# Fitting a nanobody to a metallopeptidase

The target is a metallopeptidase from the TACK group of archaea, or possibly one domain of it: MKLVISRDSYFKAYIVYLILNGNVEYALNLLSKYHNISPPRVRVKRVKGCSRALAVYSLRDKTIYIQSGEYYSNPFVILHEYYHHLRNYGGVHRGTEYKADEYALDFINEYRRVVKSLV

The binder starts as this nanobody: QVQLQESGGGTVQPGGSLKLSCSAAPESGFFISALGWFRQAPGQEREFVAGILILVPSTYYADSVKGRFTISRDNAMNAVYLQMNSVKAEDTAVYYCAAIPYEVRSIRPENFGYWGQGTQVTVSS

A model of the two together, with the target as the first chain:
Amino acid sequence: MKLVISRDSYFKAYIVYLILNGNVEYALNLLSKYHNISPPRVRVKRVKGCSRALAVYSLRDKTIYIQSGEYYSNPFVILHEYYHHLRNYGGVHRGTEYKADEYALDFINEYRRVVKSLV
Amino acid sequence: QVQLQESGGGTVQPGGSLKLSCSAAPESGFFISALGWFRQAPGQEREFVAGILILVPSTYYADSVKGRFTISRDNAMNAVYLQMNSVKAEDTAVYYCAAIPYEVRSIRPENFGYWGQGTQVTVSS
């Protein structure tokens, strides 16, 4: 059976690609348009009281704070925090860390699968 | 659907250099897996020149241009470039930007399904 790449699968791979290449704001704008929500802000800044986290999402100002520039191009870190924006921006409940991990891994796994199929 | 627009064509002396550009403007919700360059001289079949994958930095070249031409792309934009160095009279042709839709994962000449209008490159002594 011939492997078929769906539009959504390729889109997820493209989002991961953009993050890996340092185009995080563009990636999250596209992703937010896909989900029909406003994009979060992204800033490289240490957040008081969160020194152990690689990044943190602030609902108050709808901002992903990346604690060190080295994580700016890390798709897992970015997409994990984006999930909190996605669930809390439009919802009445909080996402879980498990669900945030699943969201990020789904994108990354699609990227790996799509890239592997390119010849 | 994607619209492709070439620029940068013109006249260049043998041994000289020229840089072609192509912008890809995909319609909302449409994606491409590869961009490339083809060329066609009068009375000749259109031939593959160079190609680049979007999701990975893999590049491909026709033997006739290896070592002289370099394909590259802009990470932040759907743009692709062809740096033509050490040009020869045989490089005279209309150069076309082309794209492979996202469903097709193989970068082969027959898989390019979207085309620009072309830009003329003339190598004149």

The site is largely helical. The nanobody's CDR1 loop sits against target R7, Y10, F11 and Y14, CDR2 spans target Y10, Y17, V115 and L118, and CDR3 reaches target L3 and I5 in an adjoining loop. Numbering is sequential along each chain and follows no antibody scheme.

Every structure and outcome here is a computed prediction, untested by experiment. Each mutant is built on the parent sequence, the best design so far, and replaces it only by improving on it.

## 1. Positions 33 and 56

The mutations are S to T at position 33 and V to W at position 56, which touch target Y10 and V115 respectively. How does binding compare with the parent sequence?

Result: Predicted binding is comparable, so the parent sequence stays. T33 only grazes target Y10 and L118, while W56 still meets target V115. There seems to be room for the larger ring.

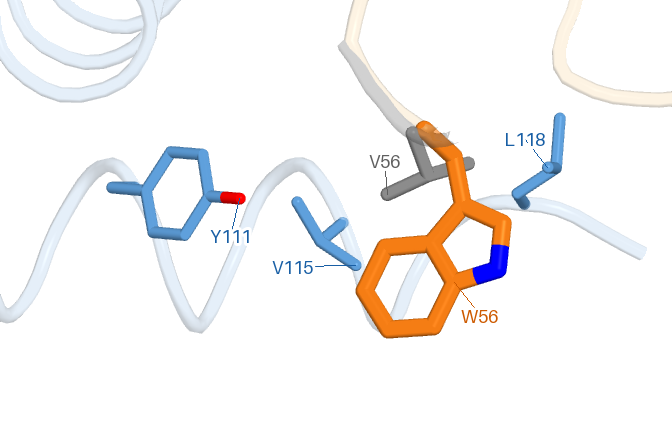
V to W at position 56 near target Y111, V115 and L118, with the old side chain gray, the new one orange and the target blue. Dashes in these pictures mark polar contacts in a single prediction; some don't hold up in repeat predictions, and the text doesn't count them.

## 2. Positions 54 and 102

Binder I54 brushes target Y10, Y14 and Y17, and binder Y102 rests against target R7 and Y10. Does I to V at position 54, with Y to D at position 102, reduce binding?

Result: Yes, predicted binding falls. The mutant cannot be placed reliably, so contacts offer no explanation.

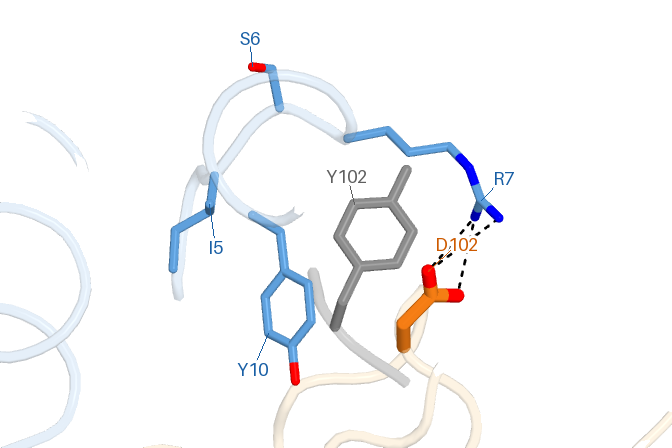
Y to D at position 102, beside target I5, S6, R7 and Y10.

## 3. Positions 55 and 56

Binder L55 nestles among target Y10, A13, Y14, Y17, V114 and L118, while its neighbor touches target V115. With L to Q at position 55 and V to Y at position 56, is affinity gained or lost?

Result: Predicted affinity drops sharply, and no reliable binding arrangement emerges. A polar amide in such hydrophobic surroundings is the likelier cause, since position 56 has already tolerated a large ring, but neither mutation is tested alone.

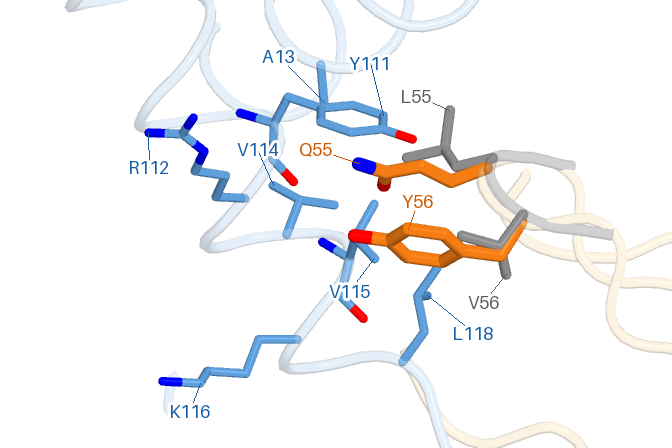
L to Q at position 55 and V to Y at position 56, overlaid on the earlier pose near target A13, V114, V115 and L118.

## 4. Positions 104 and 106

In CDR3, V104 has no lasting contact and S106 grazes target V119. Is V to Y at position 104, with S to E at position 106, better, worse or a tie?

Result: Better, by prediction, and this becomes the parent sequence. Y104 only brushes target L3 and E106 has no stable partner, but binder Y102 and E103 gain contacts with target S6 and V4. Binder R105 loses hydrogen bonds to target L3 and V119. The benefit may come from the loop resettling.

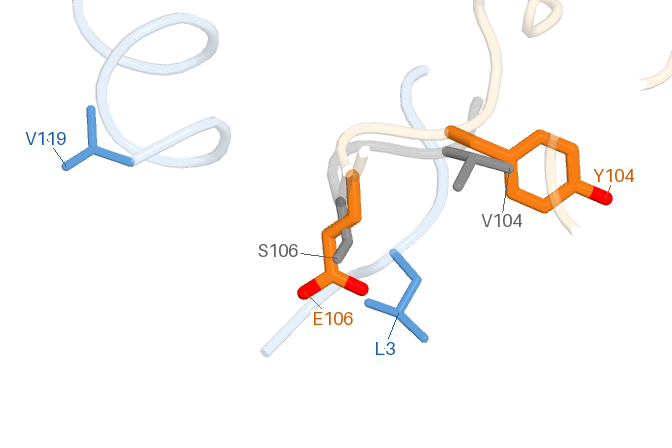
V to Y at position 104 and S to E at position 106, with target L3 and V119.

## 5. Positions 31 and 54

Binder F31 lies against target Y10, F11 and Y14, while I54 skims the target's tyrosines. Is F to L at position 31, with I to V at position 54, harmful or helpful?

Result: Helpful, the prediction suggests, and both carry forward. L31 merely grazes target R7, but V54 meets target Y14 and makes a backbone hydrogen bond to target Y17. Binder E27 gains a salt bridge to target K33. Smaller side chains may let the loops seat differently. The return of V54 also casts suspicion on D102 in mutant 2.

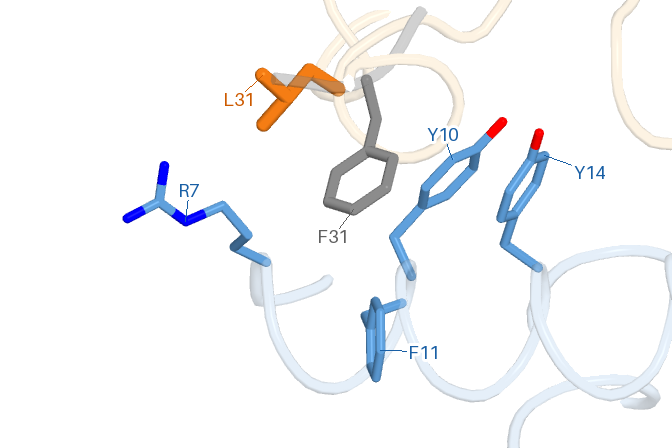
F to L at position 31, among target R7, Y10, F11 and Y14.

## 6. Positions 30 and 105

Binder F30 contacts target R7, F11 and Y14, and binder R105 contacts target L3, Y10 and L118. After F to S at position 30 and R to L at position 105, how does binding compare?

Result: The mutant is predicted to bind better and becomes the parent sequence. S30 hydrogen-bonds to target R7 while keeping the aromatic contacts, and L105 sits among target L3, I5 and L118. Leucine plausibly suits that greasy patch better than a charged side chain, though either mutation could contribute.

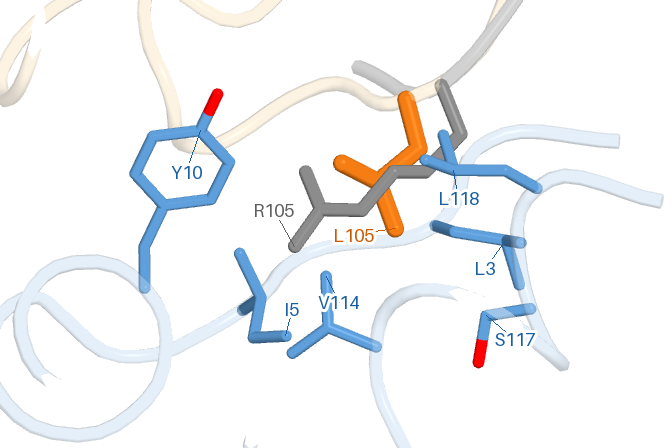
R to L at position 105, among target L3, I5, Y10 and L118.

## 7. Positions 29 and 104

Binder G29 lightly touches target Y10 and Y14, and binder Y104 leans on target K2. Does G to E at position 29, with Y to K at position 104, reduce binding?

Result: Yes, computed binding weakens. E29 hydrogen-bonds to target Y14, but K104 holds no contact. Repulsion from target K2, or the loss of glycine's flexibility, may outweigh the new bond.

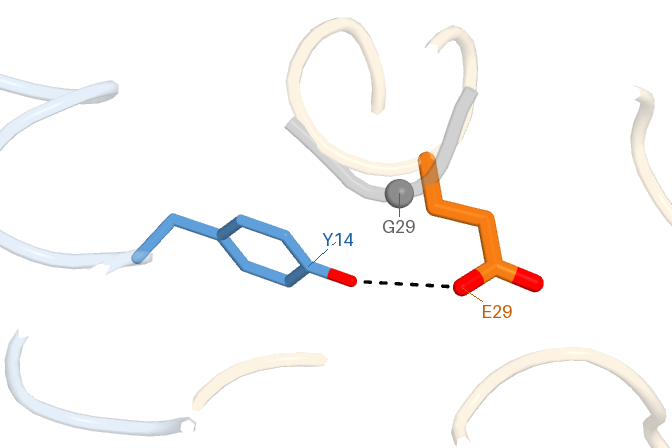
G to E at position 29, beside target Y14.

## 8. Positions 53 and 102

Binder L53 touches target L118, and binder Y102 covers target I5, S6, R7 and Y10. Does L to I at position 53, with Y to F at position 102, gain or lose affinity?

Result: Neither; predicted affinity is conserved and the parent sequence stays. Both residues keep their partners except target S6, suggesting that the tyrosine hydroxyl is dispensable.

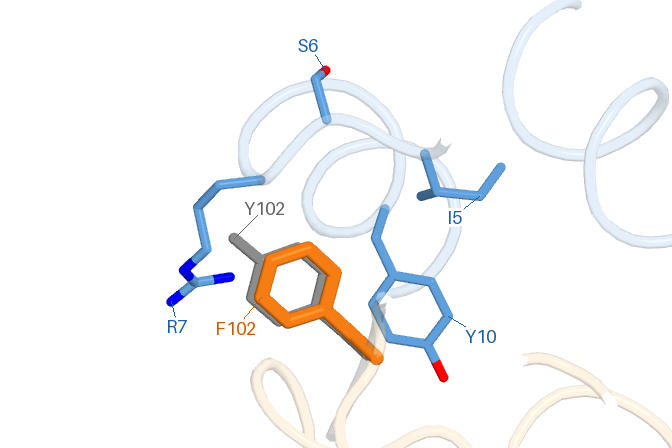
Y to F at position 102, beside target I5, S6, R7 and Y10.

## 9. Positions 30 and 56

Binder S30 hydrogen-bonds to target R7, and binder V56 touches target V115 and L118. Is S to D at position 30, with V to L at position 56, better, worse or a tie?

Result: Worse, as modelled. L56 keeps valine's partners, but D30 loses the hydrogen bonds and its contact with target F11 and Y14. Although opposite in charge to arginine, aspartate apparently fits here less well than serine.

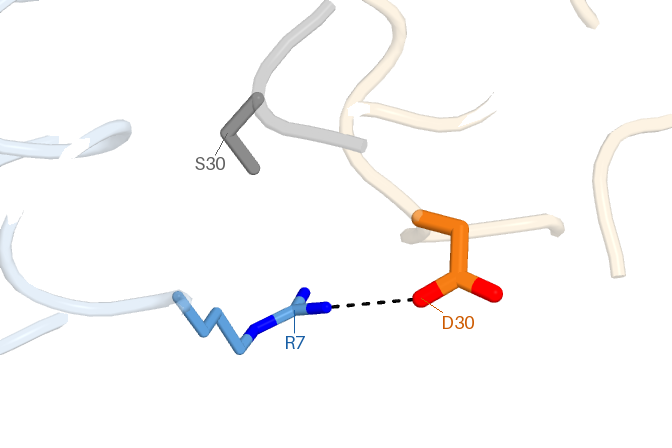
S to D at position 30 near target R7, with the old binder overlaid on the new pose.

## 10. Positions 26 and 27

Binder P26 makes a backbone hydrogen bond to target Y26, and binder E27 pairs with target K33. Is P to A at position 26, with E to I at position 27, harmful or helpful?

Result: Neither, by prediction, so neither is kept. Both positions disengage, while binder G29 bonds to target R7 and binder L31 meets target Y10 and F11. CDR1 seems to compensate by shifting its grip.

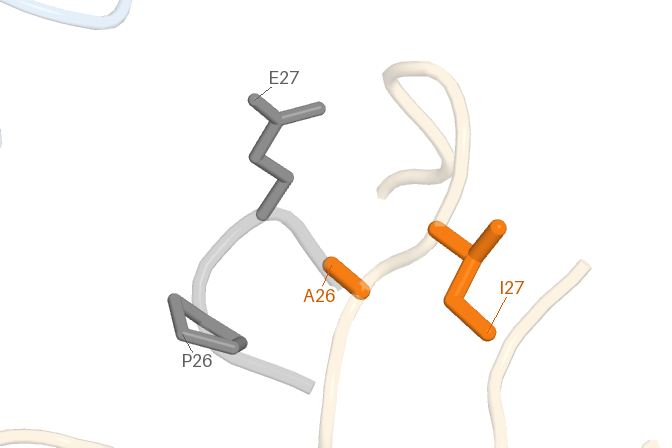
P to A at position 26 and E to I at position 27, with the old binder overlaid on the new pose and no target residue near enough to draw.

## 11. Positions 26 and 103

The backbones of binder P26 and E103 hydrogen-bond to target Y26 and I5 respectively. After P to W at position 26 and E to W at position 103, how does binding compare?

Result: It is expected to be worse than for the parent sequence. Both bonds vanish, as do the links from binder E27 to target K33 and the hydrogen bonds from binder S30 to target R7. The bulky rings probably displace their loops.

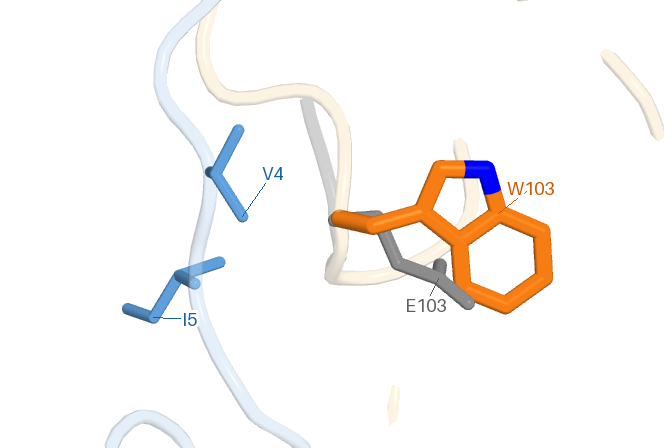
E to W at position 103, beside target V4 and I5.

## 12. Positions 53 and 105

Binder L53 and L105 both touch target L118, and the latter also meets target L3 and I5. Does L to P at position 53, with L to K at position 105, reduce binding?

Result: Yes, modelled binding declines. P53 loses contact, and K105 leaves target I5 and L118 to lie against target M1 and L3. This fits a patch that disfavors charge, though proline may also distort CDR2.

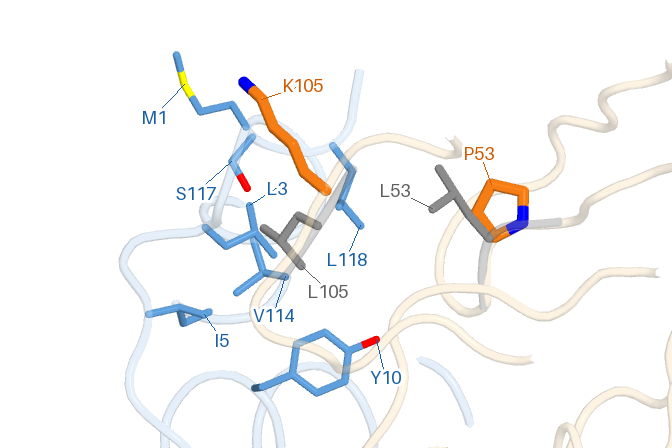
L to P at position 53 and L to K at position 105, with target M1, L3, I5 and L118.

## 13. Positions 29 and 104

Binder G29 skims target Y10 and Y14, and binder Y104 rests on target K2. With G to R at position 29 and Y to N at position 104, is affinity gained or lost?

Result: Neither; computed affinity holds and the parent sequence stays. R29 lies against target Y14 and N104 grazes target L3. Neither glycine nor tyrosine looks essential, so the particular charges in mutant 7 may explain its loss.

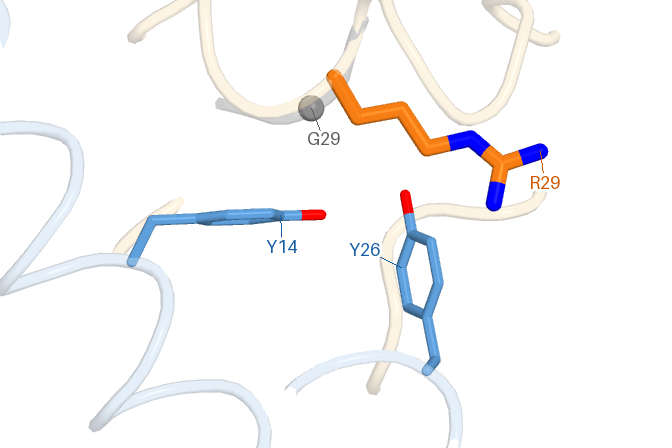
G to R at position 29, near target Y14 and Y26.

## 14. Positions 102 and 108

Binder Y102 covers target I5, S6, R7 and Y10, while binder R108 has no regular partner. Is Y to N at position 102, with R to W at position 108, better, worse or a tie?

Result: Worse, by prediction. N102 retains only target Y10, and W108 brushes target M1. Target R7 gains a salt bridge with binder E103 but loses its hydrogen bonds to binder S30. This mixed exchange leaves the cause unclear.

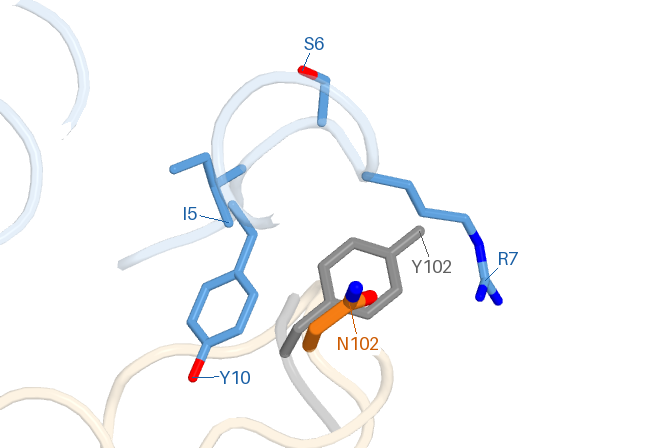
Y to N at position 102, beside target I5, S6, R7 and Y10.

## 15. Positions 32 and 33

Binder I32 bonds through its backbone to target Y10, which binder S33 also touches. Is I to W at position 32, with S to I at position 33, harmful or helpful?

Result: Harmful, the prediction suggests. The backbone bond survives, and I33 reaches target L118 as binder L53 loses it. The added bulk may crowd neighboring loops.

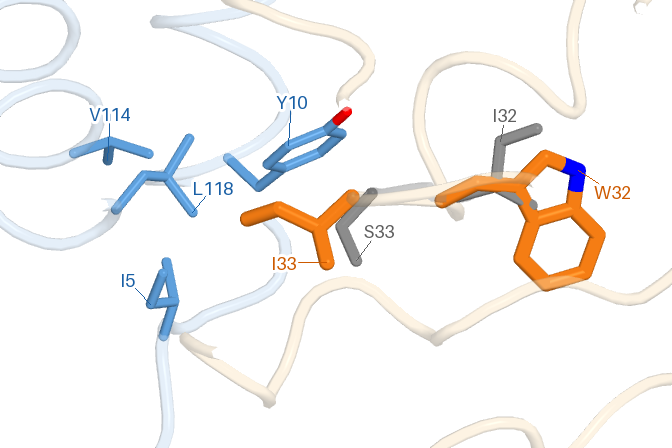
I to W at position 32 and S to I at position 33, with target I5, Y10, V114 and L118.

## 16. Positions 56 and 102

Binder V56 touches target V115 and L118, and binder Y102 spans target I5, S6, R7 and Y10. After V to I at position 56 and Y to S at position 102, how does binding compare?

Result: Predicted binding improves, and this becomes the parent sequence. I56 keeps valine's partners and S102 retains only target Y10. Binder E103 forms a salt bridge with target R7, and binder Y104 meets target V4. Mutant 14 gains those contacts too yet fares worse, so they cannot be the whole explanation. Serine's small size or isoleucine's fuller fit may matter.

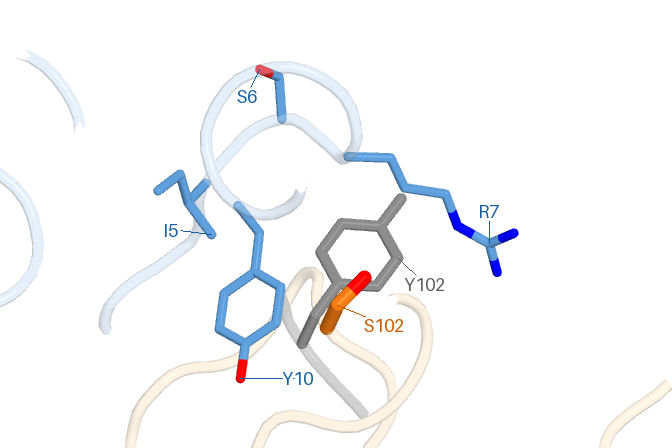
Y to S at position 102, beside target I5, S6, R7 and Y10.

## 17. Positions 27 and 108

Binder E27 now only grazes target L30 and K33, and binder R108 brushes target K2. Does E to Y at position 27, with R to Y at position 108, reduce binding?

Result: Yes, predicted binding falls. Y27 engages target Y26, N29 and L30, but binder P26 loses its hold on target Y26, and Y108 hardly meets the target. The new contacts may displace a more favorable arrangement.

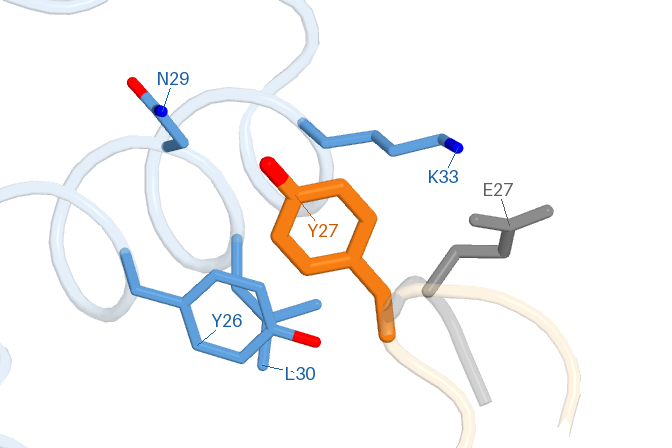
E to Y at position 27, near target Y26, N29, L30 and K33.

## What this target wants

The best design is mutant 16, predicted to bind far better than the starting nanobody, with a confidently modelled interface: QVQLQESGGGTVQPGGSLKLSCSAAPESGSLISALGWFRQAPGQEREFVAGILVLIPSTYYADSVKGRFTISRDNAMNAVYLQMNSVKAEDTAVYYCAAIPSEYLEIRPENFGYWGQGTQVTVSS

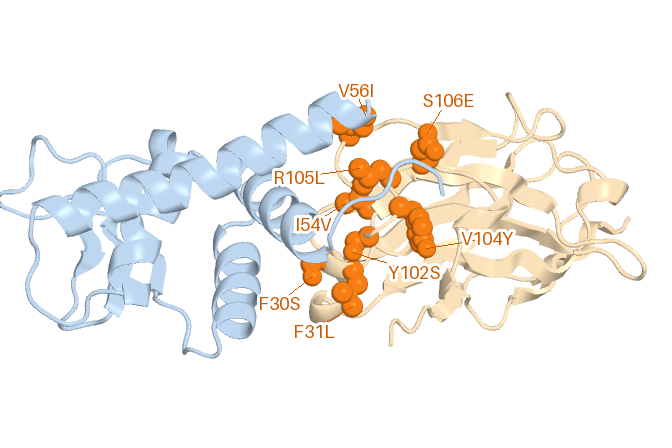
The final complex, with the target pale blue, the binder pale orange and side chains that differ from the start as orange spheres.

This design combines the changes from mutants 4, 5, 6 and 16. Because mutations come in pairs, preferences at single positions remain inferences.

The predictions favor aliphatic side chains on the hydrophobic surfaces: binder V54 and L55 against the target's tyrosines, I56 against target V115 and L118, and L105 among target L3, I5, Y10, V114 and L118. Small serines suit binder position 30, beside target F11 and Y14, and positions 33 and 102, beside target Y10.

Polar contacts surround this core. Binder E103 pairs with target R7, and the CDR3 backbone bonds to that of target L3 and I5. The backbones of binder P26 and I32 hold target Y26 and Y10, while framework residues R73, N75 and N78 supply hydrogen bonds to target Y14, Y17, N21 and Y26.

The predictions disfavor mutants with a polar residue at binder position 55, positive charge at 105, aspartate at 30 or 102, or bulky aromatics at 26, 27, 32, 103 or 108. A new contact is no guarantee of better predicted binding, so weigh it against what the neighboring residues give up.